# Nanobody edits against a bacterial HTH arsR-type domain-containing protein

Target, an HTH arsR-type domain-containing protein: MPNYEIEEISKIFKALSDPTRFKIFLLLNDRVSCVNAIVNFLQVSQPAVSQHLKILREAGLVKIEKRGYWVHYSSNKEKVEKFFEDFPALLKLKGVEKYVQKNK

Starting nanobody binder, numbered sequentially along the chain: QVQLVESGGGSVQAGGSLRLSCAASGTILRDYIVGWFRQAPGKEREGVAALDAFMDYGYYADSVKGRFTVSLDNAKNTVYLQMNSLKPEDTALYYCAAAPMSRYVDFEEEDYDYWGQGTQVTVSA

Structure prediction before any mutation:
């Protein structure tokens, strides 16, 4: 089981719930790109792309890095792959026991 | 095997234009970052432009921004470097190079796996 808090799990799914943001997430899976390349490719405004990338980064799904003259985004591939590899275990009783406790 | 062949070099007066071609065989350039580099006599080779071919998006060094444009003709598997408003300082041997699309777009030669032989551009005052 991954060492995720329930809030982190929820944040990942919230980050992927917007169709445009999901397209950006998929586009970065095996690619490094900048904001303006994504704007050009998807025909979505620069402020919207920047906000989508911020949401994905805050959920830990993408990374930002400056290389040379340009700022690039890429998938946080290890984290993404491990999260989705481990996710089915949450749907079993042990996942419920780990994350859901009787309130006092 | 991946091979890159540049063409379109030549001599031109300052203010003129040239279009360089980088034709590829053994691969599909749409899946690559295609960089253009140049080396003037006595100088180190420097990057001038790069195309993320899949995204159809060009990156440019400050010295050529607004004057040079990079593009793909997917049907011909060829990347072009359109050079306008040429200056004597643009005189150099021009190379195209290709890197996998998972690499950062930058002008570090070590990031590019395949290189052409170069085509000469000479700009007279």
């Amino acid at each position: 089981m991954p060492n995720y808090e329930i809030e982190e799990i929820s944040k990942i799914f919230k980050a992927l719930s917007d169709p445009t943001r999901f397209k950006i997430f998929l586009l970065l899976n095996d690619r490094v790109s900048c904001v303006n390349a994504i704007v050009n490719f998807l025909q979505v405004s620069q402020p919207a792309v920047s906000q989508h990338l911020k949401i994905l980064r805050e959920a830990g799904l993408v990374k930002i890095e400056k290389r040379g003259y340009w700022v690039h985004y890429s998938s946080n591939k290890e984290k993404v792959e491990k999260f989705f590899e481990d996710f089915p275990a949450l749907l079993k009783l042990k996942g419920v026991e780990k994350y859901v406790q009787k309130n006092k | 095997q991946v091979q890159l062949v540049e063409s379109g070099g030549g001599s031109v007066q300052a203010g003129g234009s040239l279009r360089l071609s980088c034709a590829a065989s053994g691969t599909i350039l749409r899946d690559y970052i295609v960089g253009w580099f140049r080396q003037a006599p006595g100088k180190e080779r420097e990057g001038v432009a790069a195309l993320d071919a899949f995204m159809d998006y060009g990156y440019y060094a400050d010295s050529v921004k607004g004057r040079f444009t990079v593009s793909l003709d997917n049907a011909k598997n060829t990347v072009y470097l359109q050079m306008n408003s040429l200056k004597p300082e643009d005189t150099a041997l021009y190379y195209c190079a290709a890197a996998p699309m998972s690499r950062y777009v930058d002008f570090e030669e070590e990031d590019y796996d395949y290189w052409g032989q170069g085509t000469q551009v000479t700009v007279s005052a």

All structures and binding outcomes here were predicted by computation, and none was measured in an experiment.

## Trial 1: Y104F

Y104F, in the binder's CDR3, was expected to enhance affinity over the starting design and became the running best. The ring still lay against target V32, E65, R67 and H72, but removing the hydroxyl ended its hydrogen bond to E65. Binder Y57 also lost contact with target N40, and binder V105 lost its backbone hydrogen bond to target H72. The ring apparently sufficed here, though these losses did not explain the gain.

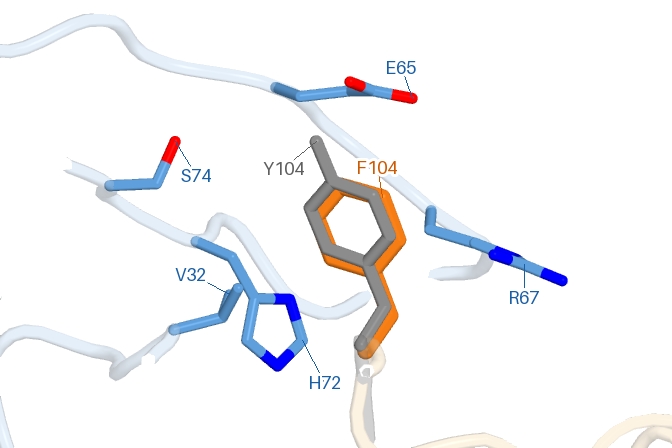
Y104F near target V32, E65, R67 and H72, with the old side chain gray, the new one orange and target residues blue. These views use one predicted model apiece and draw its polar contacts as dashes; the text follows the consensus of the predictions, so the two can differ.

## Trial 2: R103K

R103K, also in CDR3, was expected to leave affinity about the same and was not kept. Arginine and lysine are both long and positive, and each only grazed target V32. The backbone hydrogen bond from binder V105 to target H72 returned without evident benefit.

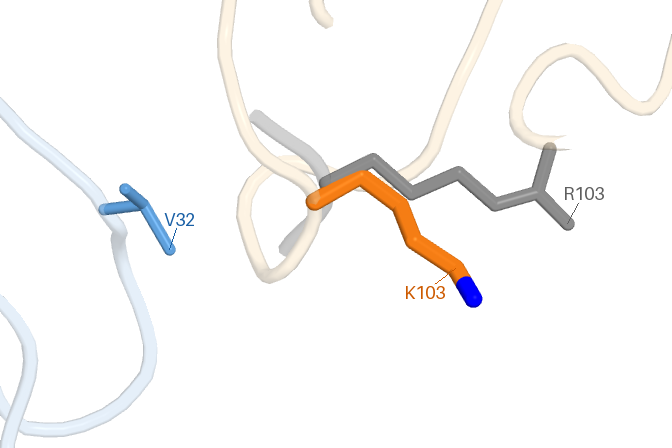
R103K beside target V32.

## Trial 3: F54Y

No clear affinity change was predicted for F54Y in CDR2, so F54 stayed. Both rings rested against target R31 and F41, while binder Y59 picked up a contact with target H72. The site seemed to accommodate the hydroxyl without rewarding it.

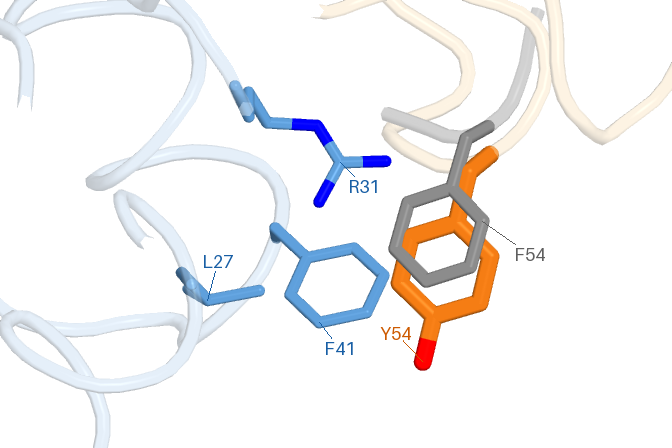
F54Y with target L27, R31 and F41.

## Trial 4: V105S

With V105S in CDR3, expected affinity held steady, and the edit was dropped. Valine had only brushed target W70 and H72, whereas the small, polar serine met R67. Binder Y57, Y59 and S102 gained contacts with target N40, H72 and D30, respectively, but binder F104 left target E65 and R67. These shifts may have offset each other.

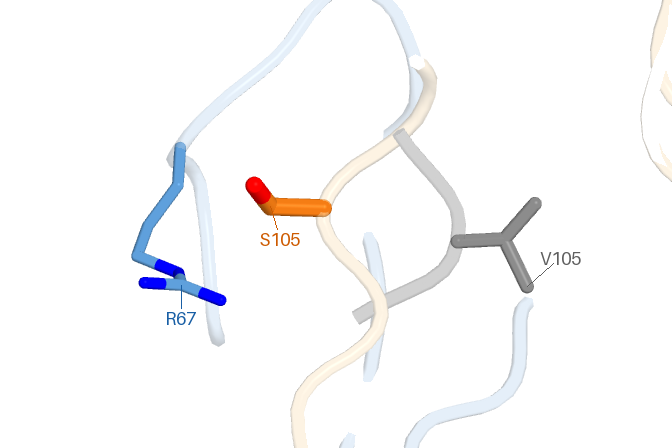
V105S near target R67, with the old binder laid onto the new pose.

## Trial 5: D111E

D111E was expected to make little difference to affinity and was not adopted. The CDR3 aspartate had formed a salt bridge with target R67, but the longer glutamate found no lasting partner. Binder V105 met R67 as binder F104 withdrew from it and E65, and binder Y59 and S102 reached target H72 and D30. The salt bridge appeared dispensable, at least alongside this rearrangement.

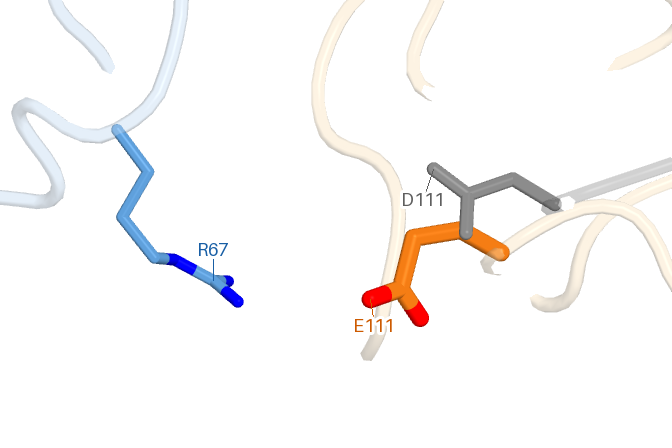
D111E with target R67.

## Trial 6: Y57L

Y57L, in CDR2, was expected to reduce affinity sharply and was discarded. Tyrosine had lain against target C34, N36 and A37, while the leucine variant could not be placed reliably on the target. Leucine is hydrophobic but shorter and branched, so the broad, flat ring may have been what suited these small residues.

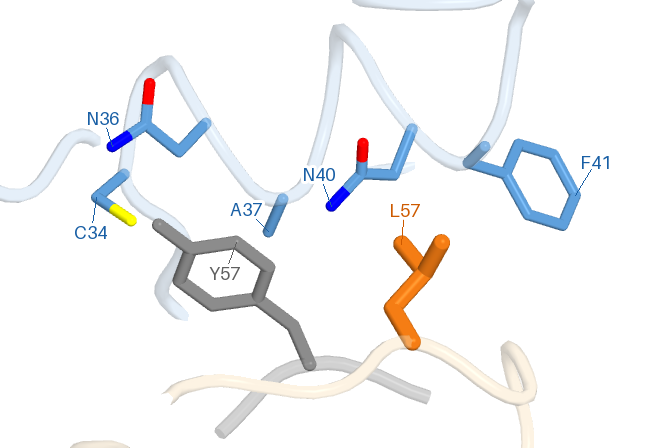
Y57L with target C34, N36, A37, N40 and F41.

## Trial 7: Y59L

Expected affinity fell with Y59L, so this CDR2 tyrosine was retained. It had touched both target C34 and W70, whereas leucine reached only W70. A new salt bridge between binder E110 and target R67 did not make up the difference. The larger ring was probably better able to span the cysteine and tryptophan.

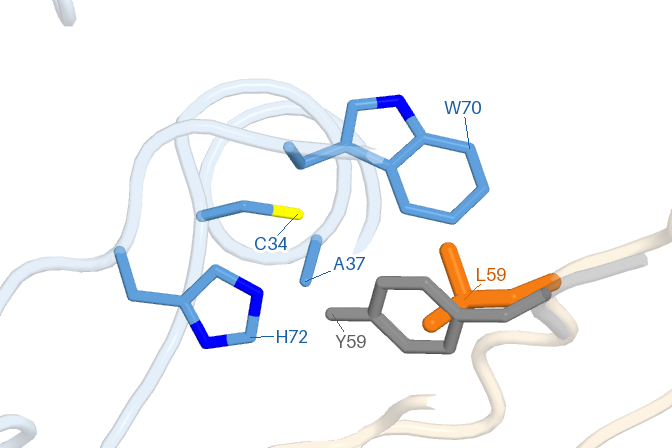
Y59L with target C34, A37, W70 and H72.

## Trial 8: M101S

M101S, in CDR3, left predicted affinity essentially unchanged and was set aside. Methionine had leaned on target R31. Serine gave up that contact but formed a backbone-to-backbone hydrogen bond with target V32, plausibly an even trade of side-chain packing for main-chain pairing.

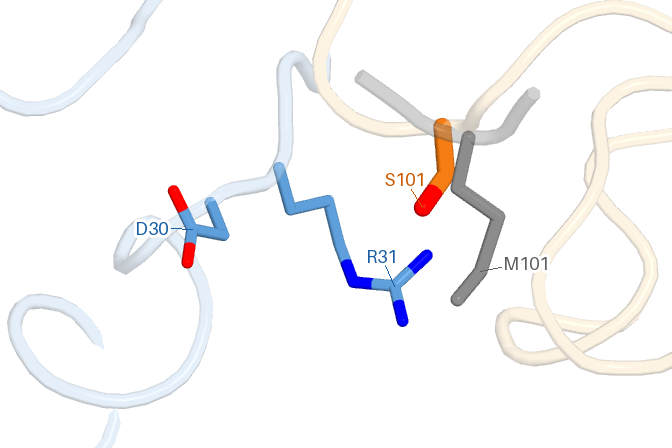
M101S beside target D30 and R31.

## Trial 9: Y57I

A large reduction in affinity was expected from Y57I, and Y57 stayed. The model found no dependable binding arrangement to replace the one with tyrosine against target C34, N36 and A37. Isoleucine branches closer to the backbone than leucine, yet fared similarly, suggesting that hydrophobicity alone was insufficient.

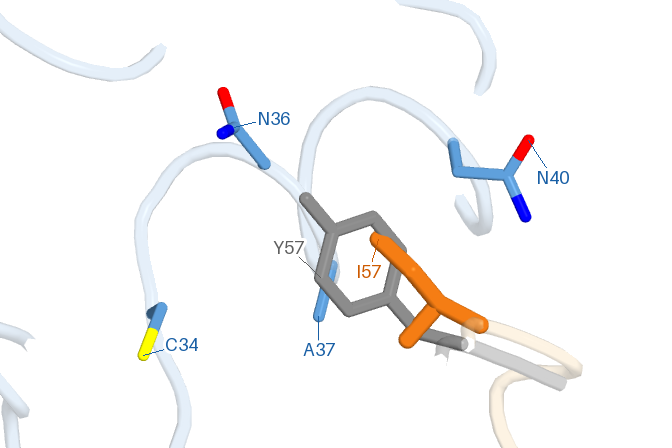
Y57I with target C34, N36, A37 and N40.

## Trial 10: V105N

V105N was expected neither to enhance nor to reduce affinity appreciably, and was not kept. Asparagine traded valine's faint contacts with target W70 and H72 for packing against R67. Binder S102 gained packing and a backbone-to-backbone hydrogen bond with target D30, and binder Y59 reached H72. Meanwhile, binder F104 lost target E65 and R67, and binder D111 lost its salt bridge. CDR3 seemed to have several comparable ways to settle.

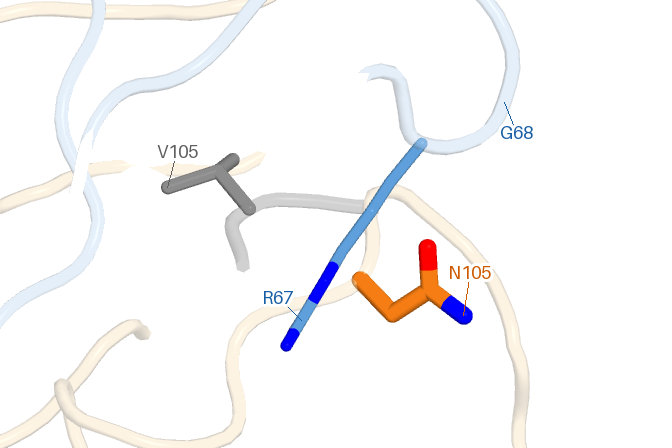
V105N near target R67 and G68, with the old binder laid onto the new pose.

## Trial 11: Y57R

Y57R was expected to reduce affinity greatly and was rejected. The variant's position on the target was too uncertain to assign new contacts. Arginine has reach and a flat tip, but it is flexible and charged. Like leucine and isoleucine, it lacks the aromatic ring that may have fitted target C34, N36 and A37.

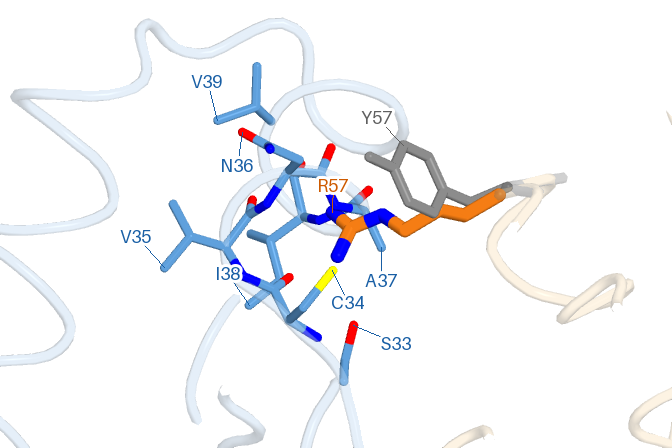
Y57R near target C34, N36 and A37, with the variant laid onto the earlier design's pose.

## Trial 12: D52G

For D52G in CDR2, expected affinity dropped steeply, so D52 remained. Aspartate had formed a salt bridge with target R31, and without it the model gave no trustworthy complex. That charge pair may have anchored the loop, although glycine could also have loosened the backbone, and this trial did not separate the two effects.

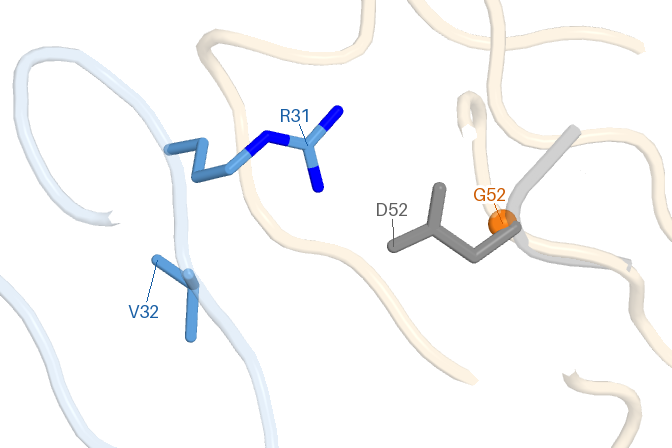
D52G near target R31 and V32, with the variant laid onto the earlier design's pose.

## Trial 13: V105Y

V105Y brought no real change in expected affinity and was not carried forward. Where valine had skimmed target W70 and H72, tyrosine lay against V32, E65, R67 and H72. Binder F104 lost E65 and R67 in turn, so the new ring seemed mostly to take over its neighbour's surface.

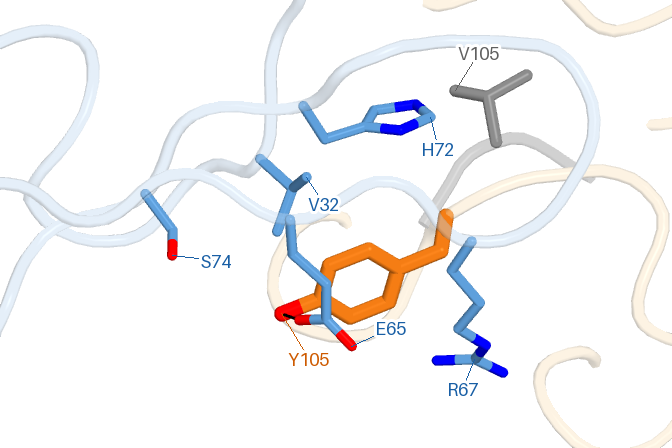
V105Y with target V32, E65, R67 and H72.

## Trial 14: M101P

M101P was expected to enhance affinity and joined Y104F in the running best. Proline preserved methionine's contact with target R31 and added a backbone-to-backbone hydrogen bond with V32, combining what methionine and serine had offered separately. Binder V105 also regained its backbone hydrogen bond to target H72. Proline has no amide hydrogen, so its carbonyl would have been the acceptor for V32, and its ring may have steadied CDR3.

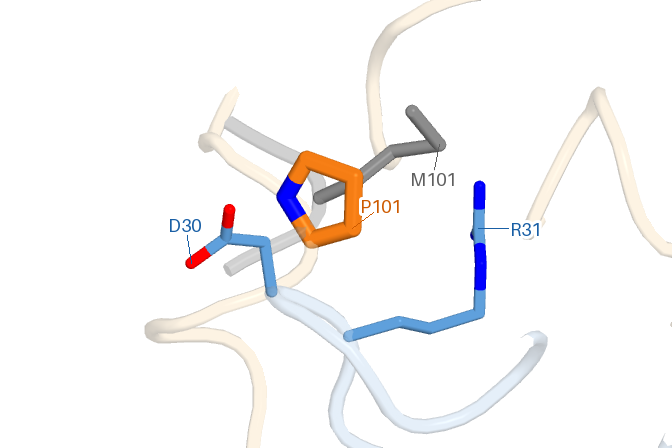
M101P beside target D30 and R31.

## Trial 15: F54D

Against the new running best, F54D was expected to reduce affinity and was dropped. Aspartate formed a salt bridge with target R31 but gave up the ring's packing against R31 and F41. Binder D106 met target W70, while binder V105 lost its hydrogen bond to H72. Since tyrosine had been tolerated, aromatic packing appeared more useful here than another acid near binder D52.

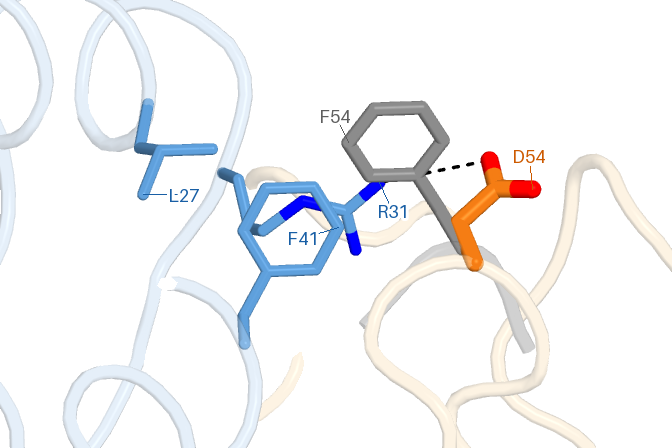
F54D with target L27, R31 and F41.

## Trial 16: L29F

Predicted affinity stayed about level with L29F in CDR1, and the edit was not retained. Neither residue made a persistent contact with the target, so the larger ring presumably had nothing there to engage.

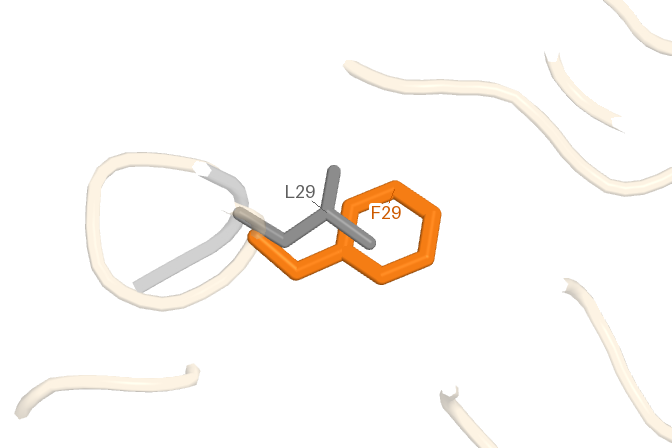
L29F, with no target residue close enough to be drawn.

## Trial 17: F54Y

Repeated with P101 in place, F54Y was again expected to have little effect on affinity and was not kept. Tyrosine covered target R31 and F41 as phenylalanine had, reinforcing the inference that the ring mattered more than the hydroxyl.

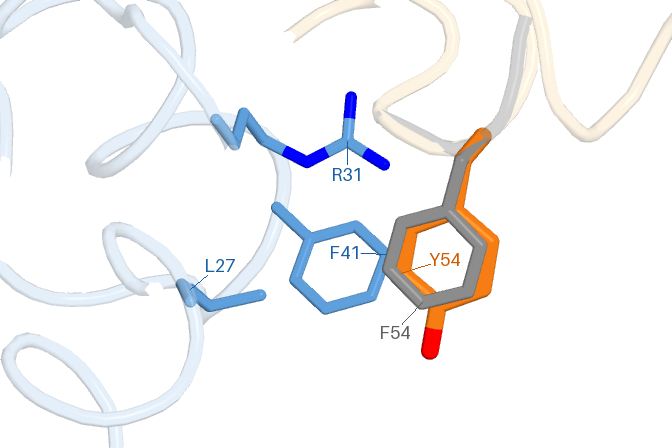
F54Y alongside target L27, R31 and F41.

## Trial 18: V105S

V105S, now combined with P101, left expected affinity roughly where it was, so V105 stayed. Serine contacted target R67, and the position's backbone hydrogen bond to H72 disappeared. Binder D106 gained packing against target W70 and hydrogen bonds to W70's backbone and to H72. The additional contacts brought no clear advantage.

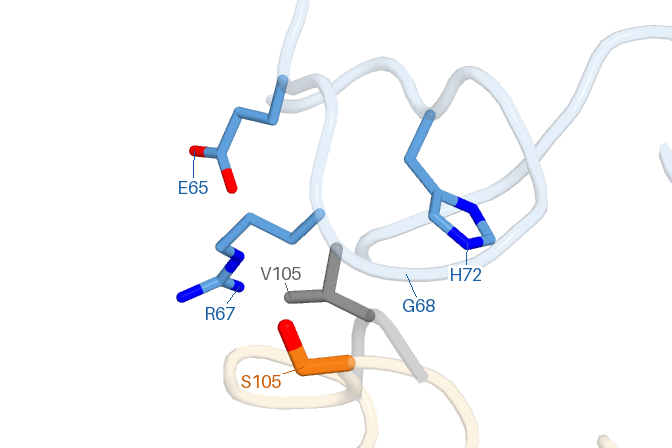
V105S with target E65, R67, G68 and H72.

## The resulting design

The overall best carried Y104F + M101P and was expected to have much higher affinity than the start, although its interface was predicted with only moderate confidence.

Final binder sequence: QVQLVESGGGSVQAGGSLRLSCAASGTILRDYIVGWFRQAPGKEREGVAALDAFMDYGYYADSVKGRFTVSLDNAKNTVYLQMNSLKPEDTALYYCAAAPPSRFVDFEEEDYDYWGQGTQVTVSA

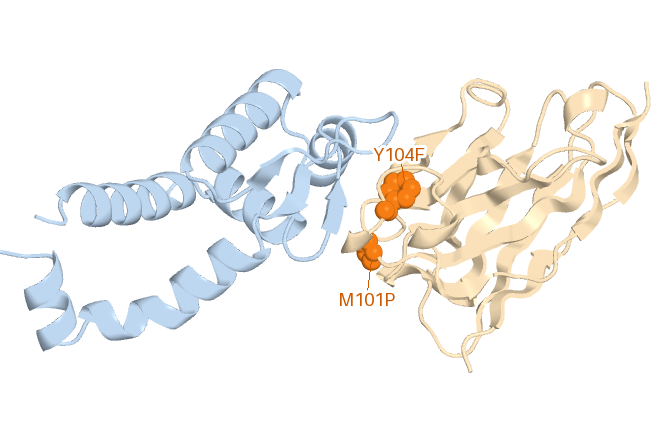
The whole final complex, with the target pale blue, the binder pale orange and the side chains of Y104F + M101P as orange spheres.

## What the target wants from a binder

The predictions favored preserving CDR2: acidic D52 opposite target R31, phenylalanine or tyrosine at binder 54 against target R31 and F41, Y57 over target C34, N36 and A37, and Y59 across target C34 and W70. Binder M55 nestled among target L27, R31, A37, I38 and F41, and both it and binder D56 made backbone hydrogen bonds to target N40. Binder F107 lay against target W70. M55, D56 and F107 were never edited, so their preferences remained untested.

In CDR3, the predictions favored proline at 101, touching target R31 and pairing with V32's backbone, and phenylalanine over tyrosine at 104, which in the final model rested against target H72. Binder positions 103, 105 and 111 tolerated the replacements tried without benefiting, as did CDR1 position 29.

The changes to avoid, according to the predictions, were D52G and non-aromatic replacements of Y57 above all, followed by Y59L and F54D. New salt bridges did not compensate for lost aromatic packing.